Student: The target is a helix-turn-helix transcriptional regulator from Halomonadaceae: MEEHALKALGQRITCLRQQREWSLSHLAERAGIAKSNLSRIEQGIGNPTLDTLWRMARQLEVPFGTLVAPATGALIDSGMRVTLLEQGTDDACPVDAYLMHCDPHGRRIAEAHTPHARERVEVIHGHIRVGPTEAPTELDAGDSLEFNADCEHLYAAGDQPVAMLITILYAPRRPRG

The starting design is a 72-residue minibinder: MSIKESERMRKLFKKIHGHVSNEDLVNLGKQYIEAEENGDEEEFKKAVDKSYPEMSEPIIEFAELLLKKLKE

Folding the sequences together gives this model.
Amino acid sequence: MEEHALKALGQRITCLRQQREWSLSHLAERAGIAKSNLSRIEQGIGNPTLDTLWRMARQLEVPFGTLVAPATGALIDSGMRVTLLEQGTDDACPVDAYLMHCDPHGRRIAEAHTPHARERVEVIHGHIRVGPTEAPTELDAGDSLEFNADCEHLYAAGDQPVAMLITILYAPRRPRG
Amino acid sequence: MSIKESERMRKLFKKIHGHVSNEDLVNLGKQYIEAEENGDEEEFKKAVDKSYPEMSEPIIEFAELLLKKLKE
């Protein structure tokens, strides 16, 4: 089941890369990974990190949800689990909604999302520090935070498992030449 | 959790969206987890049936899957 999802993810990456007429080497270089690693990911053999997937989505200029929709429920990185719930639009801006579960003491410093992306976090259970690494906020269940996500940002879970709803508002799409 | 359960959560979320705000759904998820911890699950379900009679089944199922995923 996980293998099927990872193969579907790899096929999606190949498709998006080929639509841009990029070689495997070119996407690997832009995503900051070895060519052999991207080859394994495209074949469905590797389990890419969330950072690698975000970098690929950013370089391919697509919403993260567009990239990872085939693998929803199979994305596990360092005790972080991401489930795509919805892809939509708000005033012509693409919007993704995710459920994110974090293991106790799970910690991730996420790279910037696409330019002008904003992120809203709504905590369902647990305690977590979240937000720009220079000014993270402590949140408990029932708390929320919205921040500019086009910078480095932190997720640091406390002593309990965390569940939260994440909404990412992207900049409006523009034509590509 | 299986890919099928994640796809079910996505389907339920889409069904609920537009009838219940994200903020309210998050609060309902929080309330369900607290109710399960306290043995008050049936009281939660009755409250949801009363407050959201047209969406009660999808809300309750979404909350159940949310808790299941949290315990994994």
């Amino acid at each position: 089941m996980e293998e099927h999802a990872l193969k579907a993810l790899g096929q999606r990456i190949t498709c998006l890369r080929q639509q841009r007429e990029w070689s495997l080497s070119h996407l690997a270089e832009r995503a900051g990974i070895a060519k052999s690693n991207l080859s394994r990911i495209e074949q469905g053999i590797g389990n890419p990190t969330l950072d690698t997937l975000w970098r690929m989505a950013r370089q391919l200029e697509v919403p993260f949800g567009t990239l990872v929709a085939p693998a929803t429920g199979a994305l596990i990185d360092s005790g972080m689990r991401v489930t795509l719930l919805e892809q939509g639009t708000d005033d012509a801006c693409p919007v993704d909604a995710y459920l994110m579960h974090c293991d106790p003491h799970g910690r991730r410093i996420a790279e910037a999302h696409t330019p002008h992306a904003r992120e809203r976090v709504e905590v369902i259970h647990g305690h977590i520090r979240v937000g720009p690494t220079e000014a993270p906020t402590e949140l408990d269940a029932g708390d929320s935070l919205e921040f500019n996500a086009d910078c480095e940002h932190l997720y640091a879970a406390g002593d309990q498992p965390v569940a939260m709803l994440i909404t990412i508002l992207y900049a409006p799409r523009r034509p590509r030449g | 959790m299986s890919i099928k359960e994640s796809e079910r959560m996505r389907k339920l979320f889409k069904k609920i969206h537009g009838h219940v705000s994200n903020e309210d759904l998050v609060n309902l998820g929080k309330q369900y987890i607290e109710a399960e911890e306290n043995g008050d699950e049936e009281e939660f379900k009755k409250a949801v049936d009363k407050s959201y009679p047209e969406m009660s089944e999808p809300i309750i199922e979404f909350a159940e899957l949310l808790l299941k995923k949290l315990k994994e």

Where do they meet?

Tutor: Mostly on the target's strands, where nonpolar Leu85, Leu99, Ile124 and Leu165 lie among polar Glu86, His101, Glu122 and His125. The binder covers them with its first, second and fourth helices. Every structure and effect on binding here comes from computation, not experiment.

Student: The first trial changes the binder's lysine 14 to tyrosine, asparagine 22 to methionine and glutamate 23 to asparagine. Is that a weaker or stronger partner?

Tutor: Far weaker, the prediction says. In the second helix, Asn22 originally rests on target Leu165 and Glu23 grazes target Glu122, while Lys14, in the first, has no steady partner. The variant cannot be placed reliably, so its contacts offer no explanation.

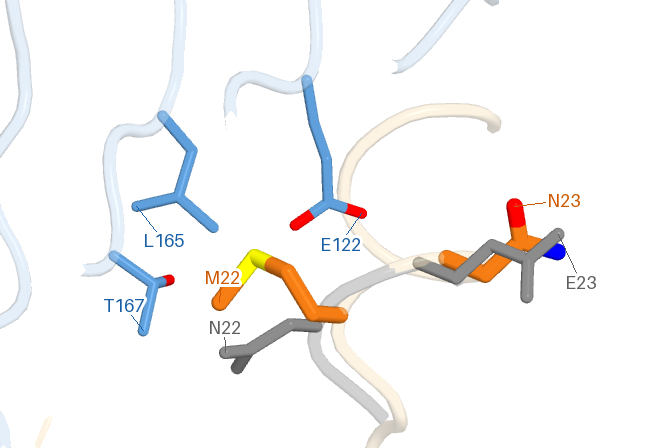
Asparagine 22 to methionine and glutamate 23 to asparagine, overlaid on the earlier pose, with old side chains gray, new ones orange and target Glu122, Leu165 and Thr167 blue. The close-ups each come from a single predicted structure, whose polar contacts are dashed; the text counts only contacts that most of the models share.

Student: True or false: lysine 14 to tryptophan with asparagine 27 to serine weakens binding.

Tutor: True, as modelled. Trp14 gains contact with target Glu86, and position 27 stays uninvolved. Binder Glu23 now lies near target Glu122, so repulsion between like charges may contribute.

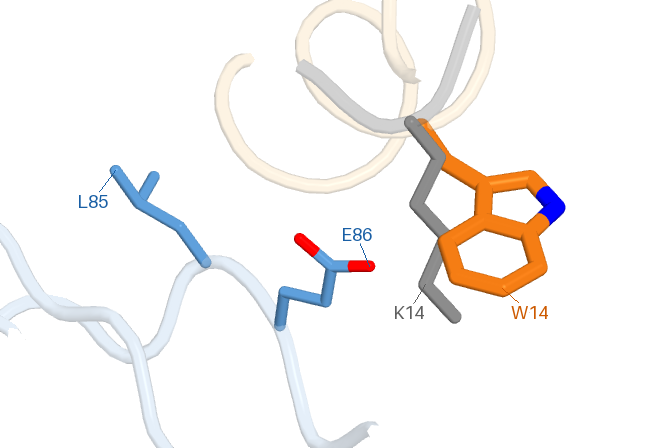
Lysine 14 to tryptophan, beside target Leu85 and Glu86.

Student: Will it bind worse with phenylalanine 13 to leucine, lysine 30 to arginine and glutamate 37 to arginine?

Tutor: Yes, far worse, by prediction. Phe13 starts against target Leu85, Glu86 and Ala97, Lys30 against target Ile124, Ala141 and Gly142, and Glu37 just reaches target His125. No trustworthy arrangement emerges afterward, leaving the cause open.

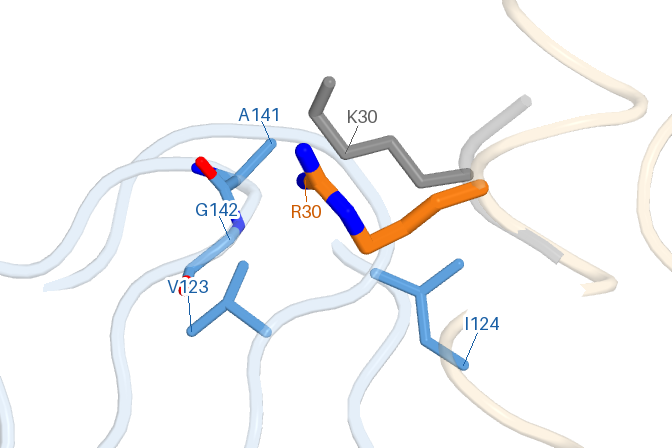
Lysine 30 to arginine, beside target Ile124, Ala141 and Gly142.

Student: Do lysine 4 to arginine and asparagine 22 to aspartate make a weaker or stronger partner?

Tutor: A much weaker one is expected. Lys4 has no lasting contact to lose, whereas Asp22 could put a charge against target Leu165. That is a guess, since the new pose is uncertain.

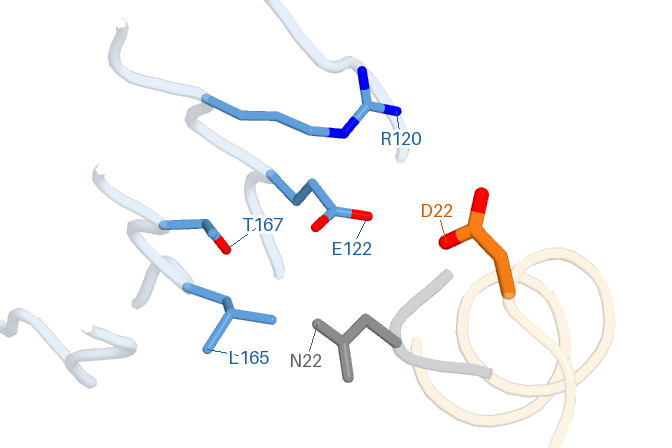
Asparagine 22 to aspartate, overlaid on the earlier pose, near target Arg120, Glu122 and Leu165.

Student: True or false: arginine 10 to lysine with isoleucine 33 to valine weakens binding.

Tutor: True, predicted binding falls sharply. Arg10 lies on target Leu84 and Leu85 and hydrogen-bonds to target Gln87, while Ile33 meets target His125. Shorter side chains may not reach, though the variant's placement is too doubtful to tell.

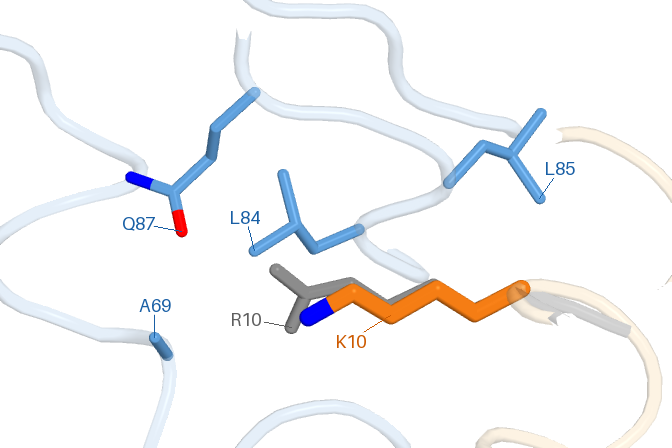
Arginine 10 to lysine, beside target Leu84, Leu85 and Gln87.

Student: Is it going to bind worse with phenylalanine 13 to tyrosine, leucine 66 to valine and lysine 69 to methionine?

Tutor: No, better in the model, and this becomes the best design so far. Tyr13 keeps the old ring's partners. In the fourth helix, Val66 retains target Leu99 and Ile124 and adds a backbone hydrogen bond to target His101. Met69 stays on that histidine but gives up hydrogen bonds to target Arg81 and Thr83. Binder Ser6 and Glu7 also settle against a target loop, suggesting a better overall fit that no single replacement can claim.

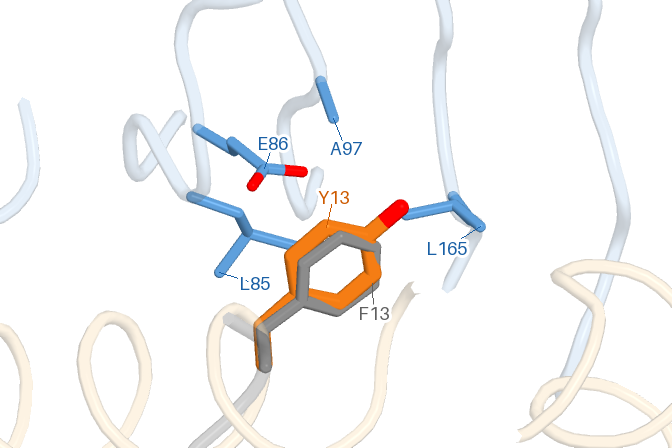
Phenylalanine 13 to tyrosine, beside target Leu85, Glu86 and Ala97.

Student: Keeping those, is it weaker or stronger with isoleucine 3 to tyrosine, asparagine 22 to serine and isoleucine 33 to glutamate?

Tutor: Far weaker, as computed. Ser22 and Glu33 form hydrogen bonds to target Glu122 and His125, respectively. But position 3 loosens from target Glu2, and binder positions 22 and 26 both leave target Leu165. The new bonds apparently cannot repay the lost packing.

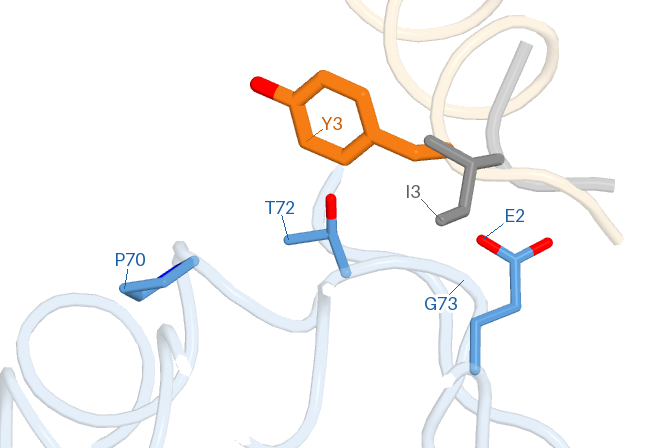
Isoleucine 3 to tyrosine, beside target Glu2 and Thr72.

Student: True or false: methionine 9 to lysine, lysine 14 to arginine and isoleucine 33 to lysine weaken binding.

Tutor: True, with a large predicted loss. Met9 covers target Leu85 and Leu99, which Lys9 only brushes, plausibly because charge suits them poorly. Lys33 still meets target His125, but Arg14 hardly reaches target Glu86, and binder His17 loses its hydrogen bond there.

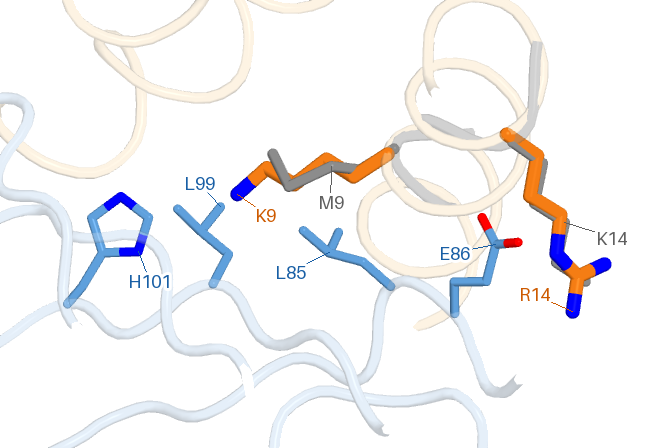
Methionine 9 to lysine and lysine 14 to arginine, near target Leu85, Glu86 and Leu99.

Student: Will tyrosine 13 to valine with asparagine 22 to histidine bind worse?

Tutor: No, about equally in the prediction, so neither is kept. Val13 holds target Leu85 and Glu86 but loses Ala97. His22 stays on target Leu165 and adds a hydrogen bond to target Glu86, perhaps compensating.

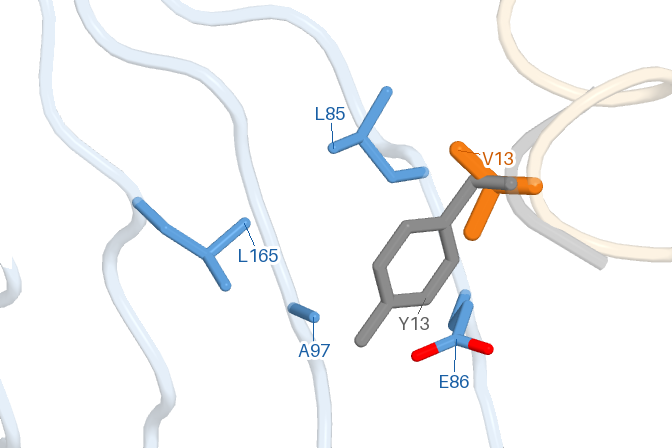
Tyrosine 13 to valine, beside target Leu85, Glu86 and Ala97.

Student: Weaker or stronger with isoleucine 3 to tyrosine and glutamate 7 to aspartate?

Tutor: Apparently neither, as modelled, and both are left behind. Tyr3 trades packing against target Glu2 for a backbone hydrogen bond and leans on target Thr72, from which the shorter Asp7 retreats. These shifts may cancel.

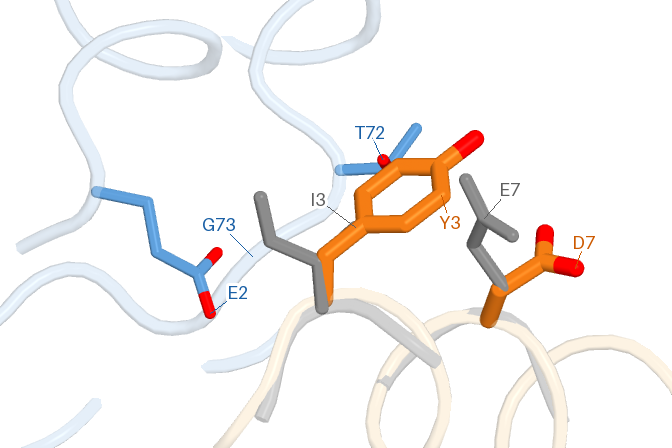
Isoleucine 3 to tyrosine and glutamate 7 to aspartate, near target Glu2 and Thr72.

Student: True or false: arginine 10 to leucine with lysine 30 to aspartate makes a weaker binder.

Tutor: True, far weaker by computation. Leu10 still touches target Leu85 but cannot supply arginine's hydrogen bond to the backbone of target Leu84. Asp30 largely loses lysine's packing against target Ala141 and Gly142. Either loss could matter.

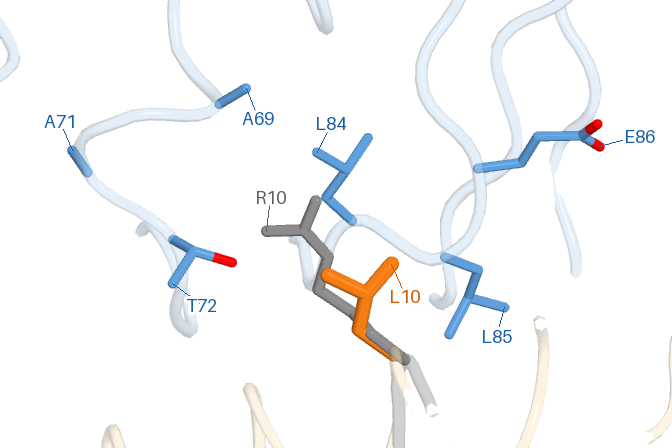
Arginine 10 to leucine, beside target Ala69, Leu84 and Leu85.

Student: Will it bind worse with glutamate 23 to glutamine, lysine 30 to histidine and leucine 70 to lysine?

Tutor: Yes, worse binding is expected. Leu70 nestles among target His101, His125, Pro161, Val162 and Ala163. Lys70 loses the last two, suggesting that this niche prefers a nonpolar occupant. Gln23 also drops a backbone hydrogen bond to target Glu122, although His30 gains one to the backbone of target Ile124.

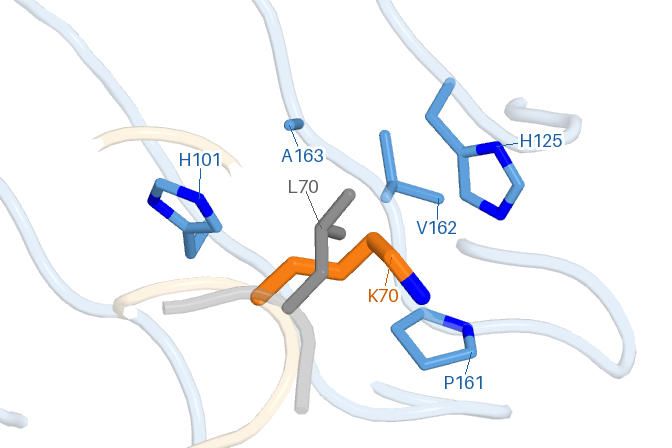
Leucine 70 to lysine, among target His101, His125, Pro161, Val162 and Ala163.

Student: Do asparagine 22 to lysine and leucine 70 to tyrosine give a weaker or stronger partner?

Tutor: Weaker, the model suggests. Lys22 adds a salt bridge with target Glu86, and Tyr70 hydrogen-bonds to target His101 and His125. Yet Tyr70 abandons target Val162 and Ala163, so its ring may fit less snugly than leucine.

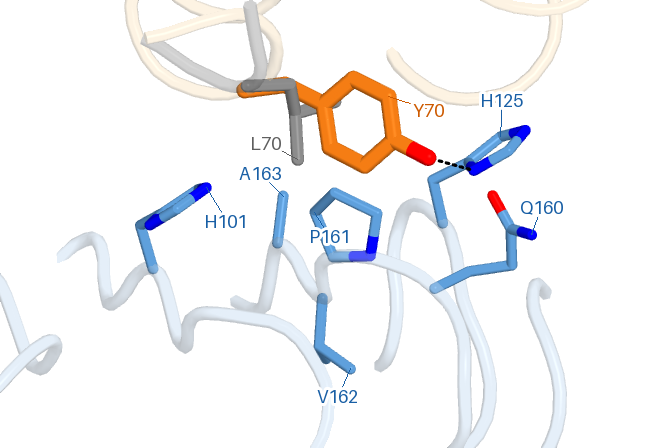
Leucine 70 to tyrosine, among target His101, His125 and Pro161.

Student: True or false: lysine 14 to aspartate, phenylalanine 62 to valine and methionine 69 to histidine weaken binding.

Tutor: True, and the computed drop is steep. The old residues touch target Glu86, Leu85 and His101, respectively. Asp14 might repel that glutamate, but without a dependable pose this is speculation.

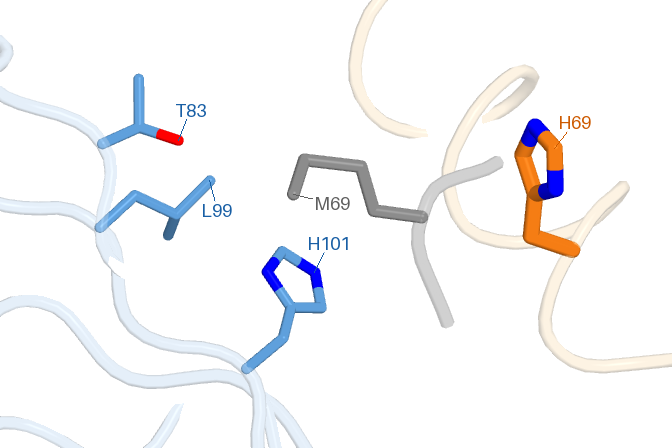
Methionine 69 to histidine, overlaid on the earlier pose, near target Thr83, Leu99 and His101.

Student: Is tyrosine 13 to glutamate with lysine 14 to isoleucine going to bind worse?

Tutor: Yes, much worse, as predicted. Ile14 still meets target Glu86, but Glu13 keeps none of the ring's contacts. The binder shifts, and its Ile3, Ser6 and Glu7 lose their partners. A carboxylate probably suits neither the target's greasy Leu85 nor its acidic Glu86.

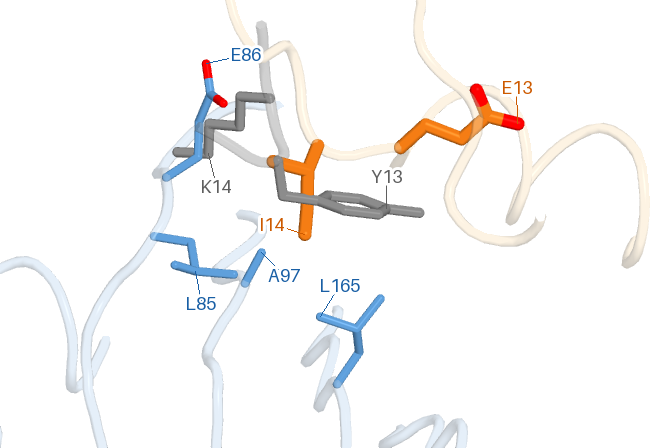
Tyrosine 13 to glutamate and lysine 14 to isoleucine, with the old binder overlaid on the new pose, near target Leu85 and Glu86.

Student: Weaker or stronger with isoleucine 33 to asparagine and leucine 70 to isoleucine?

Tutor: Neither, by prediction, so the best design so far stands. Asn33 only skims target His125. Ile70 retains target His125, Pro161 and Ala163, which may preserve enough of leucine's nonpolar fit.

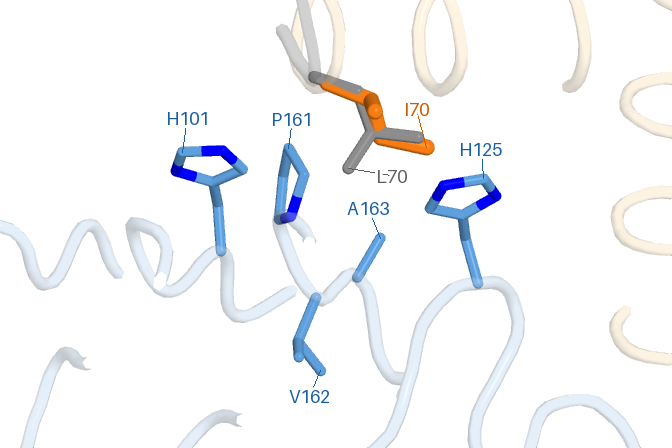
Leucine 70 to isoleucine, among target His125, Pro161 and Ala163.

Student: True or false: serine 6 to tyrosine with glutamate 23 to alanine weakens binding.

Tutor: False, modelled binding strengthens, and both join the best design so far. Ser6 touches target Gly73 and hydrogen-bonds to the backbone of target Ala74; Tyr6 instead lies across both and reaches target Thr83. Ala23 loses a backbone hydrogen bond to target Glu122 but removes a like charge near it. Broader packing, reduced repulsion or both may help.

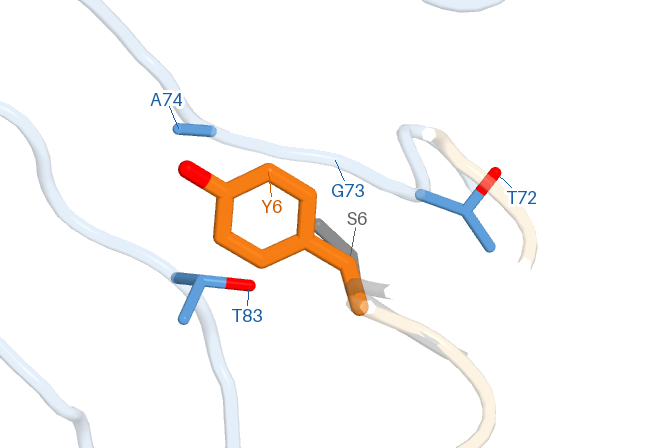
Serine 6 to tyrosine, beside target Gly73, Ala74 and Thr83.

Student: From there, will it bind worse with lysine 14 to isoleucine, valine 66 to asparagine and methionine 69 to histidine?

Tutor: Yes, worse, according to the prediction. Ile14 stays on target Glu86. Asn66 exchanges packing against target Ile124 for a hydrogen bond to target His101, and His69 leaves target Leu99 while gaining target Arg81. Uncovering nonpolar surface is a plausible cost.

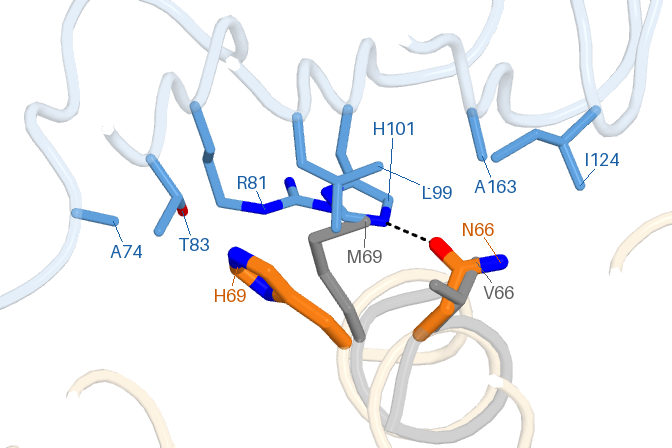
Methionine 69 to histidine and valine 66 to asparagine, near target Arg81, Leu99, His101 and Ile124.

Student: Which design is best overall?

Tutor: The one combining serine 6 to tyrosine, phenylalanine 13 to tyrosine, glutamate 23 to alanine, leucine 66 to valine and lysine 69 to methionine. It is predicted to bind far better than the start, with a confidently modelled interface: MSIKEYERMRKLYKKIHGHVSNADLVNLGKQYIEAEENGDEEEFKKAVDKSYPEMSEPIIEFAELVLKMLKE

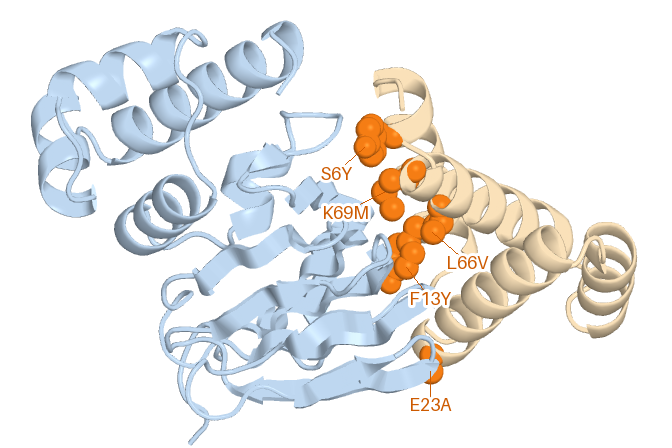
The final complex, with the target pale blue, the binder pale orange and side chains that differ from the start as orange spheres.

Student: What does this target want from a binder?

Tutor: The predictions favor keeping its nonpolar surface covered, though every trial combines replacements, so individual preferences are inferences. In the binder's first helix, they favor a ring at 6 reaching target Thr83, methionine at 9 over target Leu85 and Leu99, and arginine at 10 to bond with the target's backbone. Tyrosine suits 13, although valine is tolerated alongside His22.

Further along, they favor binder His17 bonding to target Glu86, asparagine or histidine at 22 and valine at 26 over target Leu165, alanine at 23 and lysine at 30. The fourth helix does best with nonpolar side chains: valine at 66 on target Ile124, methionine at 69 on target Leu99 and His101, and leucine or isoleucine at 70 beside target Pro161.

They disfavor charges at binder positions 9, 13, 22, 33 and 70, and new hydrogen bonds or salt bridges bought by giving up much of that packing.